Student: What surface does this minibinder cover on its target, the crAss001_48 related protein from Serratia?

The target sequence: MTPLTPQEPYQLRVTDERNQLAEKLQNLKGFITGPAFKSLAQYDKTLLNLQAEVMSDYLAILNKRISRFS

The starting binder: SDPAALDEAASRAQELLRRAAEEGIPAEETLEEIAELLVDFFRSGKITRDEAVPIFRLAIHKLRRLAEENGTFTDEVARRFQEIKDEFYRAVQ

Modelled complex:
Amino acid sequence: MTPLTPQEPYQLRVTDERNQLAEKLQNLKGFITGPAFKSLAQYDKTLLNLQAEVMSDYLAILNKRISRFS
Amino acid sequence: SDPAALDEAASRAQELLRRAAEEGIPAEETLEEIAELLVDFFRSGKITRDEAVPIFRLAIHKLRRLAEENGTFTDEVARRFQEIKDEFYRAVQ
Repeated sequence: MTPLTPQEPYQLRVTDERNQLAEKLQNLKGFITGPAFKSLAQYDKTLLNLQAEVMSDYLAILNKRISRFS
Repeated sequence: SDPAALDEAASRAQELLRRAAEEGIPAEETLEEIAELLVDFFRSGKITRDEAVPIFRLAIHKLRRLAEENGTFTDEVARRFQEIKDEFYRAVQ
């Protein structure tokens, strides 16, 4: 398997950002399904769920940008 | 603002989201009901704009996703969502 090499430094930064965001989102989703989340006040649950939605949208955008790299 | 009122507003919005998902209430009708609920809490001084906006934004994300999964997020529904968003932000400014 040949590694993908970004053609420009900014493309490497975008790819790194996407990978870091994906890991953080996975961890957040894990917390949201866990017992500590269930004990939170409802507004705190709202904020964490919204955070996950915003991170998911951002990740989708980064994936689209990466798909356009040559 | 009053923490109990904030949790009440969030809880009532969550119940409306549950009903949309389980009872098939149209997404744009549910979004409008949540917007009206939040505007009422805001105008009565029970919550601030900064507190209402996250509840409204979560509702938008969940209801759009629900309608997309059900195949009901048509151009007309999307336009209605935008109208409700514009009215909400104007009402809580």

Tutor: It covers a helical stretch, from the target's Q42 and Y43, past nonpolar L47 and L50, to acidic E53 and D57. All structures and binding effects here are a prediction model's plausible guesses, not measurements.

Student: The first candidate changes the binder with E51R and K62Q. In helix 3, E51's backbone hydrogen-bonds to target Y43, while K62 has no steady contact. Should I expect a boost in binding?

Tutor: Yes, a boost is predicted, making this the current lead. R51 keeps the bond and also packs against Y43, while Q62 grazes target E53. Arginine's long side chain may help cover the ring, but neither change is isolated.

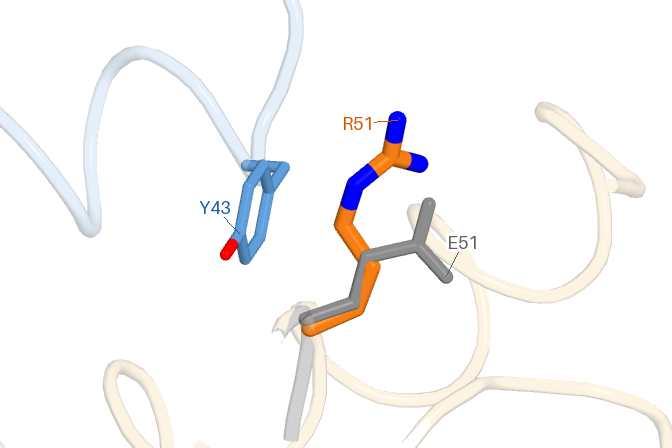
E51R beside target Y43, with the old side chain gray, the new orange and target residues blue. In every panel, a dashed line is a polar contact in that particular model; some don't hold up in repeat predictions, and the text doesn't count them.

Student: Binder L6 rests on target Y43, D50 grazes it, and H61 meets target E53. Would L6Y, D50S and H61F mature affinity?

Tutor: No, they erode predicted affinity. Y6 hydrogen-bonds to target T46 and F61 spreads over target L50, E53, V54 and D57. However, binder D7 and R51 lose their bonds to Y43, and A10 its packing there. The larger rings may displace the binder.

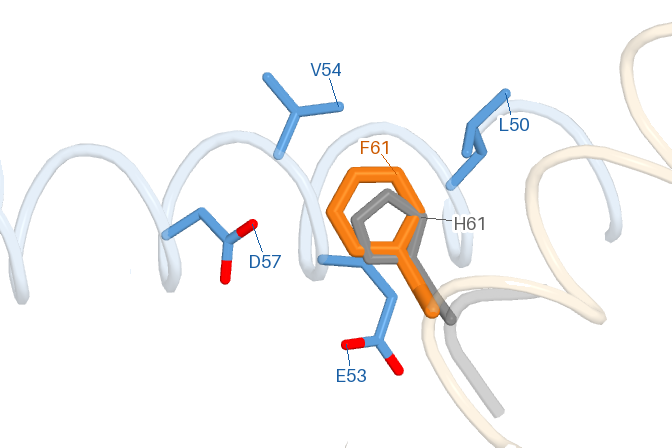
H61F with target L50, E53, V54 and D57.

Student: In helix 1, binder D7 bonds to target Y43's backbone and A10 touches Q42 and Y43. Binder I55 also meets Y43. Should D7N, A10G and I55L be adopted or avoided?

Tutor: Avoided: predicted binding drops sharply. No reliable pose emerges, though glycine may remove packing and loosen the helix.

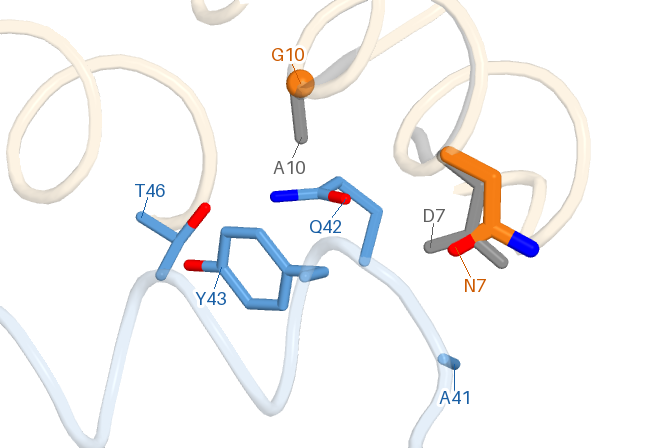
D7N and A10G, overlaid on the earlier pose, near target Q42 and Y43.

Student: Binder L6 contacts target Y43, and L58 lies against target T46, N49 and L50. Is binding better with L6I and L58Y?

Tutor: No, it is modelled as far worse. Both positions keep their partners, and binder Q62 gains a hydrogen bond to target E53, so the contacts don't explain it.

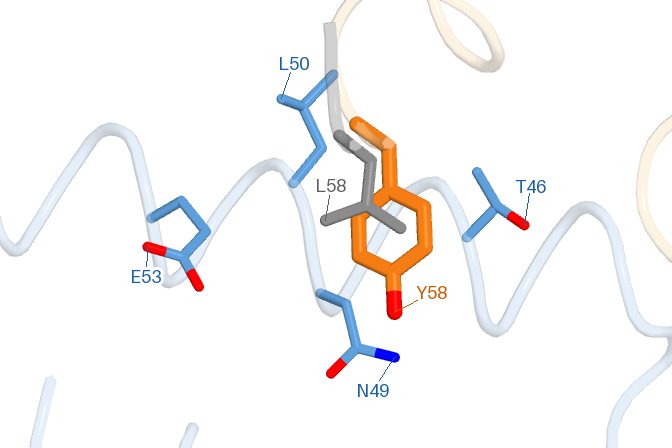
L58Y among target T46, N49, L50 and E53.

Student: Rate L6M with R57L, where the old residues touch target Y43 and L50, respectively.

Tutor: Harmful, the prediction says. Both contacts persist, leaving the cause unclear.

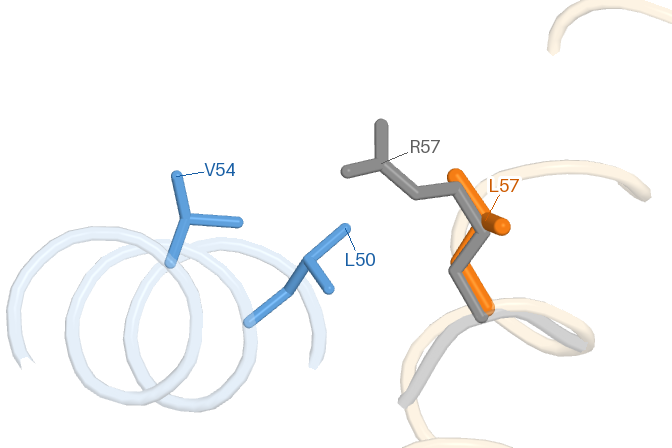
R57L beside target L50 and V54.

Student: Binder H61 leans on target E53, and R64 brushes target D57. Is the H61R, R64Y candidate a poorer or better binder than the current lead?

Tutor: A much poorer one is expected. Its placement is uncertain, so I can't trace the loss to either change.

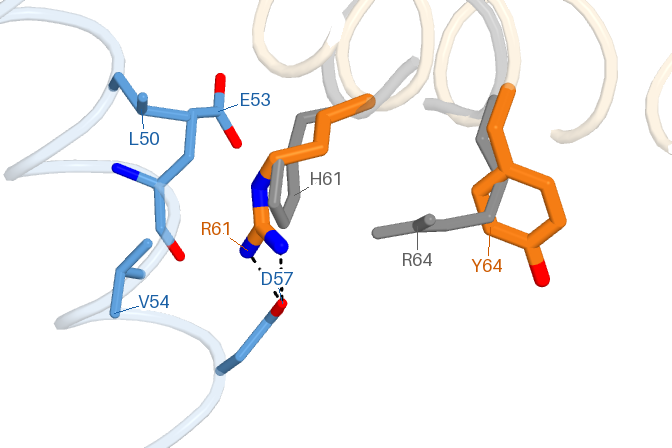
H61R and R64Y near target E53 and D57.

Student: Should I expect a boost from L6R and L58I, replacing the leucines against target Y43 and the T46, N49, L50 patch?

Tutor: No, expect a steep decline. There is no dependable pose. Arginine's charge may suit the packing site poorly, or isoleucine's branching near the backbone may spoil the fit.

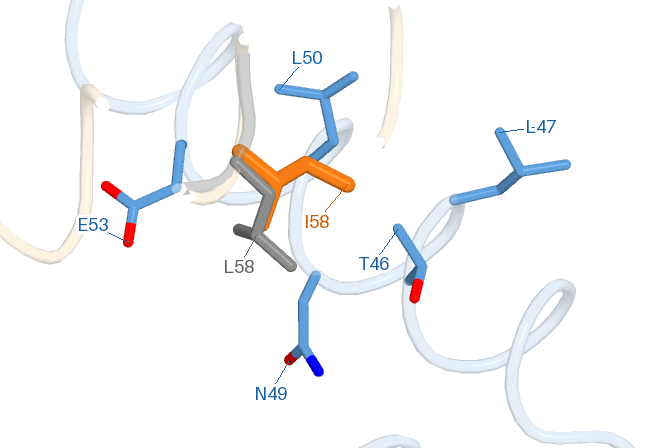
L58I, overlaid on the earlier pose, with target T46, N49 and L50.

Student: Would D7E and A10L count as affinity-maturing? D7 bonds to target Y43's backbone, and A10 sits against Q42 and Y43.

Tutor: No, computed affinity erodes greatly, with no convincing docked arrangement. Leucine may be too bulky for alanine's space, although this pair can't separate the effects.

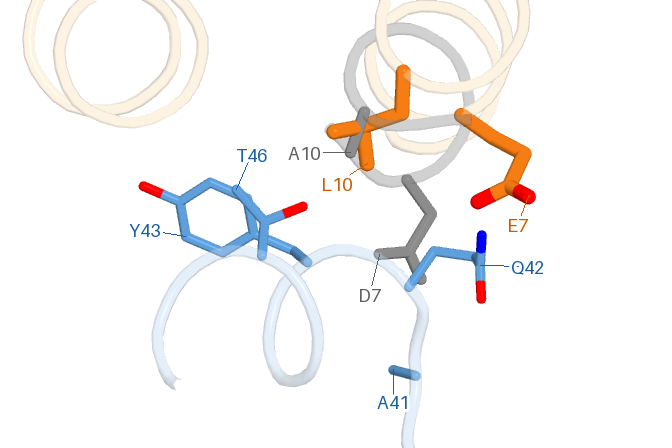
A10L and D7E near target Q42, Y43 and T46.

Student: Should D7S and H61R be adopted or avoided? They replace the residues meeting target Y43's backbone and E53.

Tutor: Avoided, as modelled binding drops. R61 keeps E53 and adds a salt bridge to target D57, but S7 has no steady contact. Serine is probably too short, and the lost bond may outweigh the bridge.

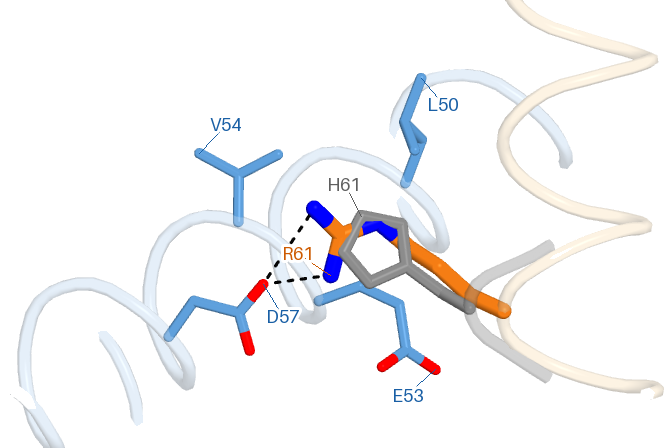
H61R with target L50, E53, V54 and D57.

Student: Binder D7 and R51 both hydrogen-bond to target Y43. Does it bind better with D7K and R51F?

Tutor: No, far worse by prediction, and without a trustworthy pose. Lysine cannot accept a hydrogen bond as aspartate can, which may contribute.

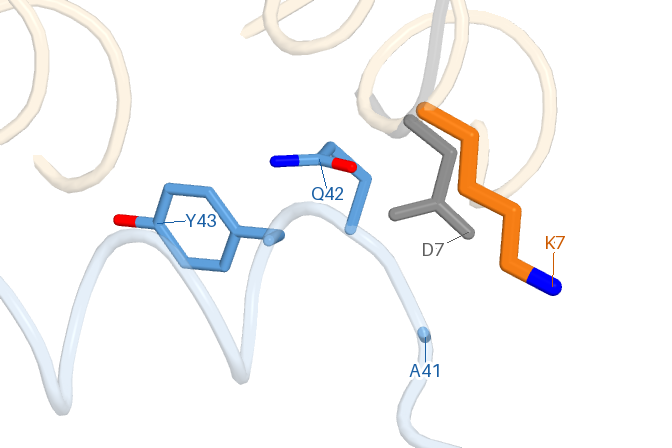
D7K, overlaid on the earlier pose, near target A41, Q42 and Y43.

Student: Rate R51F with H61N, at positions that pack against target Y43 and E53.

Tutor: Very harmful to predicted binding. F51 retains the backbone bond and packing, while N61 only skims target L50 and E53. Asparagine may lack reach, though losing the arginine could also matter.

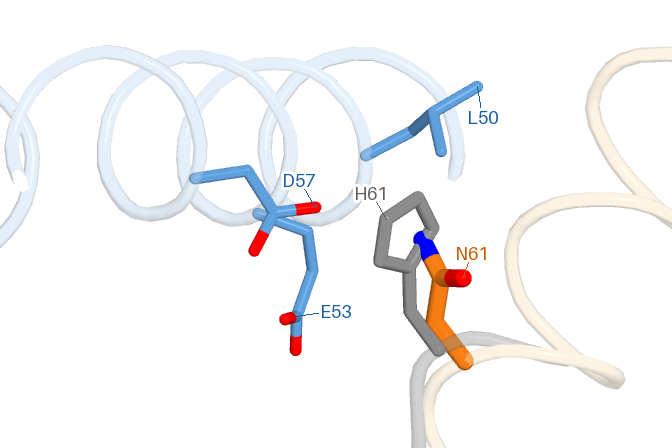
H61N near target L50, E53 and D57.

Student: D7I, R51K and H61L alter two partners of target Y43 and one of E53. Is this candidate poorer or better than the current lead?

Tutor: Far poorer, as computed. No clear binding mode appears. Isoleucine can't make D7's side-chain bond, but any of the three could contribute.

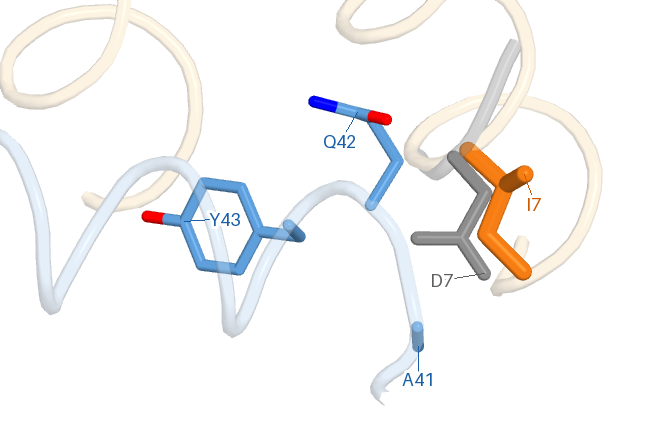
D7I, overlaid on the earlier pose, beside target A41, Q42 and Y43.

Student: R18, in binder helix 1, has no steady target contact, while H61 touches target E53. Should I expect R18E and H61K to boost binding?

Tutor: Yes, expect a boost, and both join the current lead. E18 still lacks a steady contact. K61 packs against target L50 and E53 and forms a salt bridge with D57. Lysine plausibly suits this spot, laying its carbon chain on the surface and offering its charge to the acid.

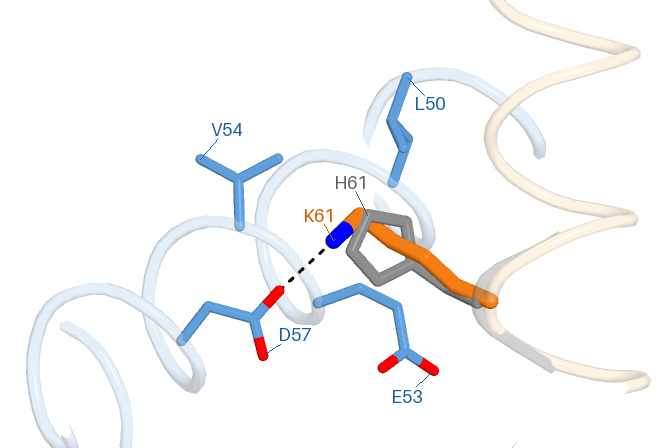
H61K with target L50, E53, V54 and D57.

Student: Binder D2 sits in a loop without steady contact, D7 bonds to target Y43's backbone, and R57 touches target L50. Would D2N, D7E and R57Q mature affinity?

Tutor: Yes, predicted affinity matures, and all three are kept. N2 makes no lasting contact and Q57 retains L50. E7 packs against target A41 and Q42 and bonds to the backbones of Q42 and Y43. Its extra reach may help, which suggests A10L was the trouble in the earlier pairing, though the backgrounds differ.

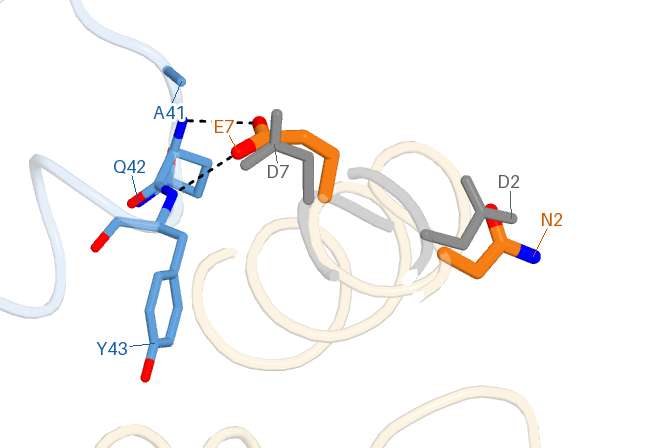
D7E and D2N with target A41, Q42 and Y43.

Student: F41, in binder helix 2, has no steady target contact, and L58 covers target T46, N49 and L50. Should F41Y and L58S be adopted or avoided?

Tutor: Avoided: expected binding falls steeply. S58 keeps only L50, and binder P54 loses target Y43. Small, polar serine probably leaves the central patch underfilled.

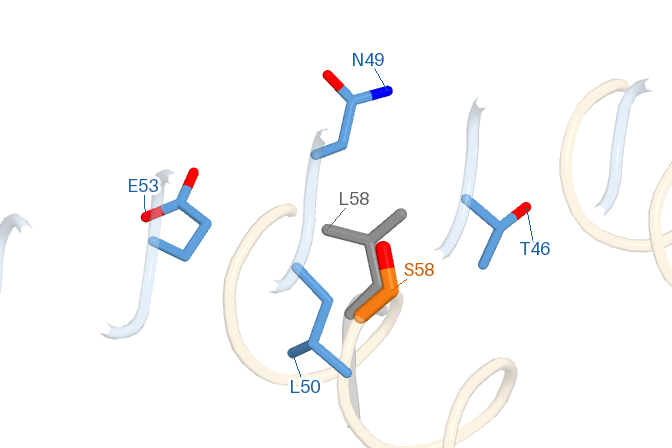
L58S among target T46, N49, L50 and E53.

Student: Binder I55 touches target Y43, and R65 forms a salt bridge with target E53. Is binding better with I55L and R65Q?

Tutor: No, it is predicted to be much worse. L55 keeps Y43 and adds target T46, but Q65 hardly reaches E53. Losing the charge pair is a plausible cause, although I55L appears in another losing candidate too.

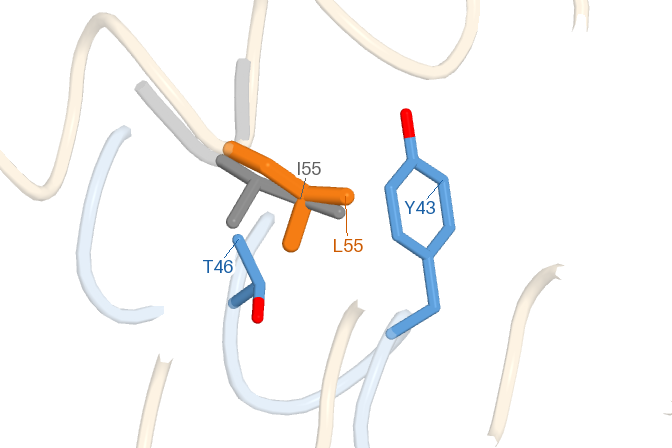
I55L beside target Y43 and T46.

Student: Which design is best overall?

Tutor: The one carrying D2N, D7E, R18E, E51R, R57Q, H61K and K62Q. It has a confidently modelled interface and is predicted to bind far better than the start.

Its sequence: SNPAALEEAASRAQELLERAAEEGIPAEETLEEIAELLVDFFRSGKITRDRAVPIFQLAIKQLRRLAEENGTFTDEVARRFQEIKDEFYRAVQ

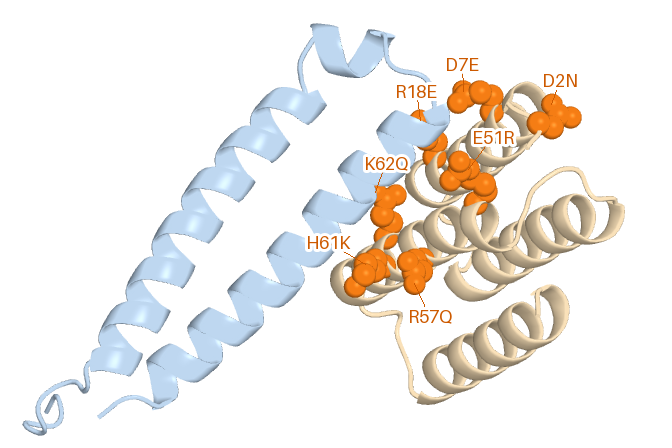
The final complex, with the target pale blue, the binder pale orange and side chains that differ from the start as orange spheres.

Student: What does this target want from a binder?

Tutor: The predictions favor surrounding target Y43 with binder L6, A10, R51, P54 and I55, while an acidic residue at binder position 7, glutamate in the best design, bonds to the target backbone nearby. In the middle, they favor leucine at 58 against target T46, N49 and L50, with binder Q57 alongside. At the acidic end, they favor long, positive side chains: K61 for target D57 and R65 for target E53.

They disfavor candidates that lose position 7's bond, put glycine or leucine at 10, replace L6, I55 or L58, or swap in neutral residues at 61 or 65. Because the changes all come in groups, each single-position preference remains an inference.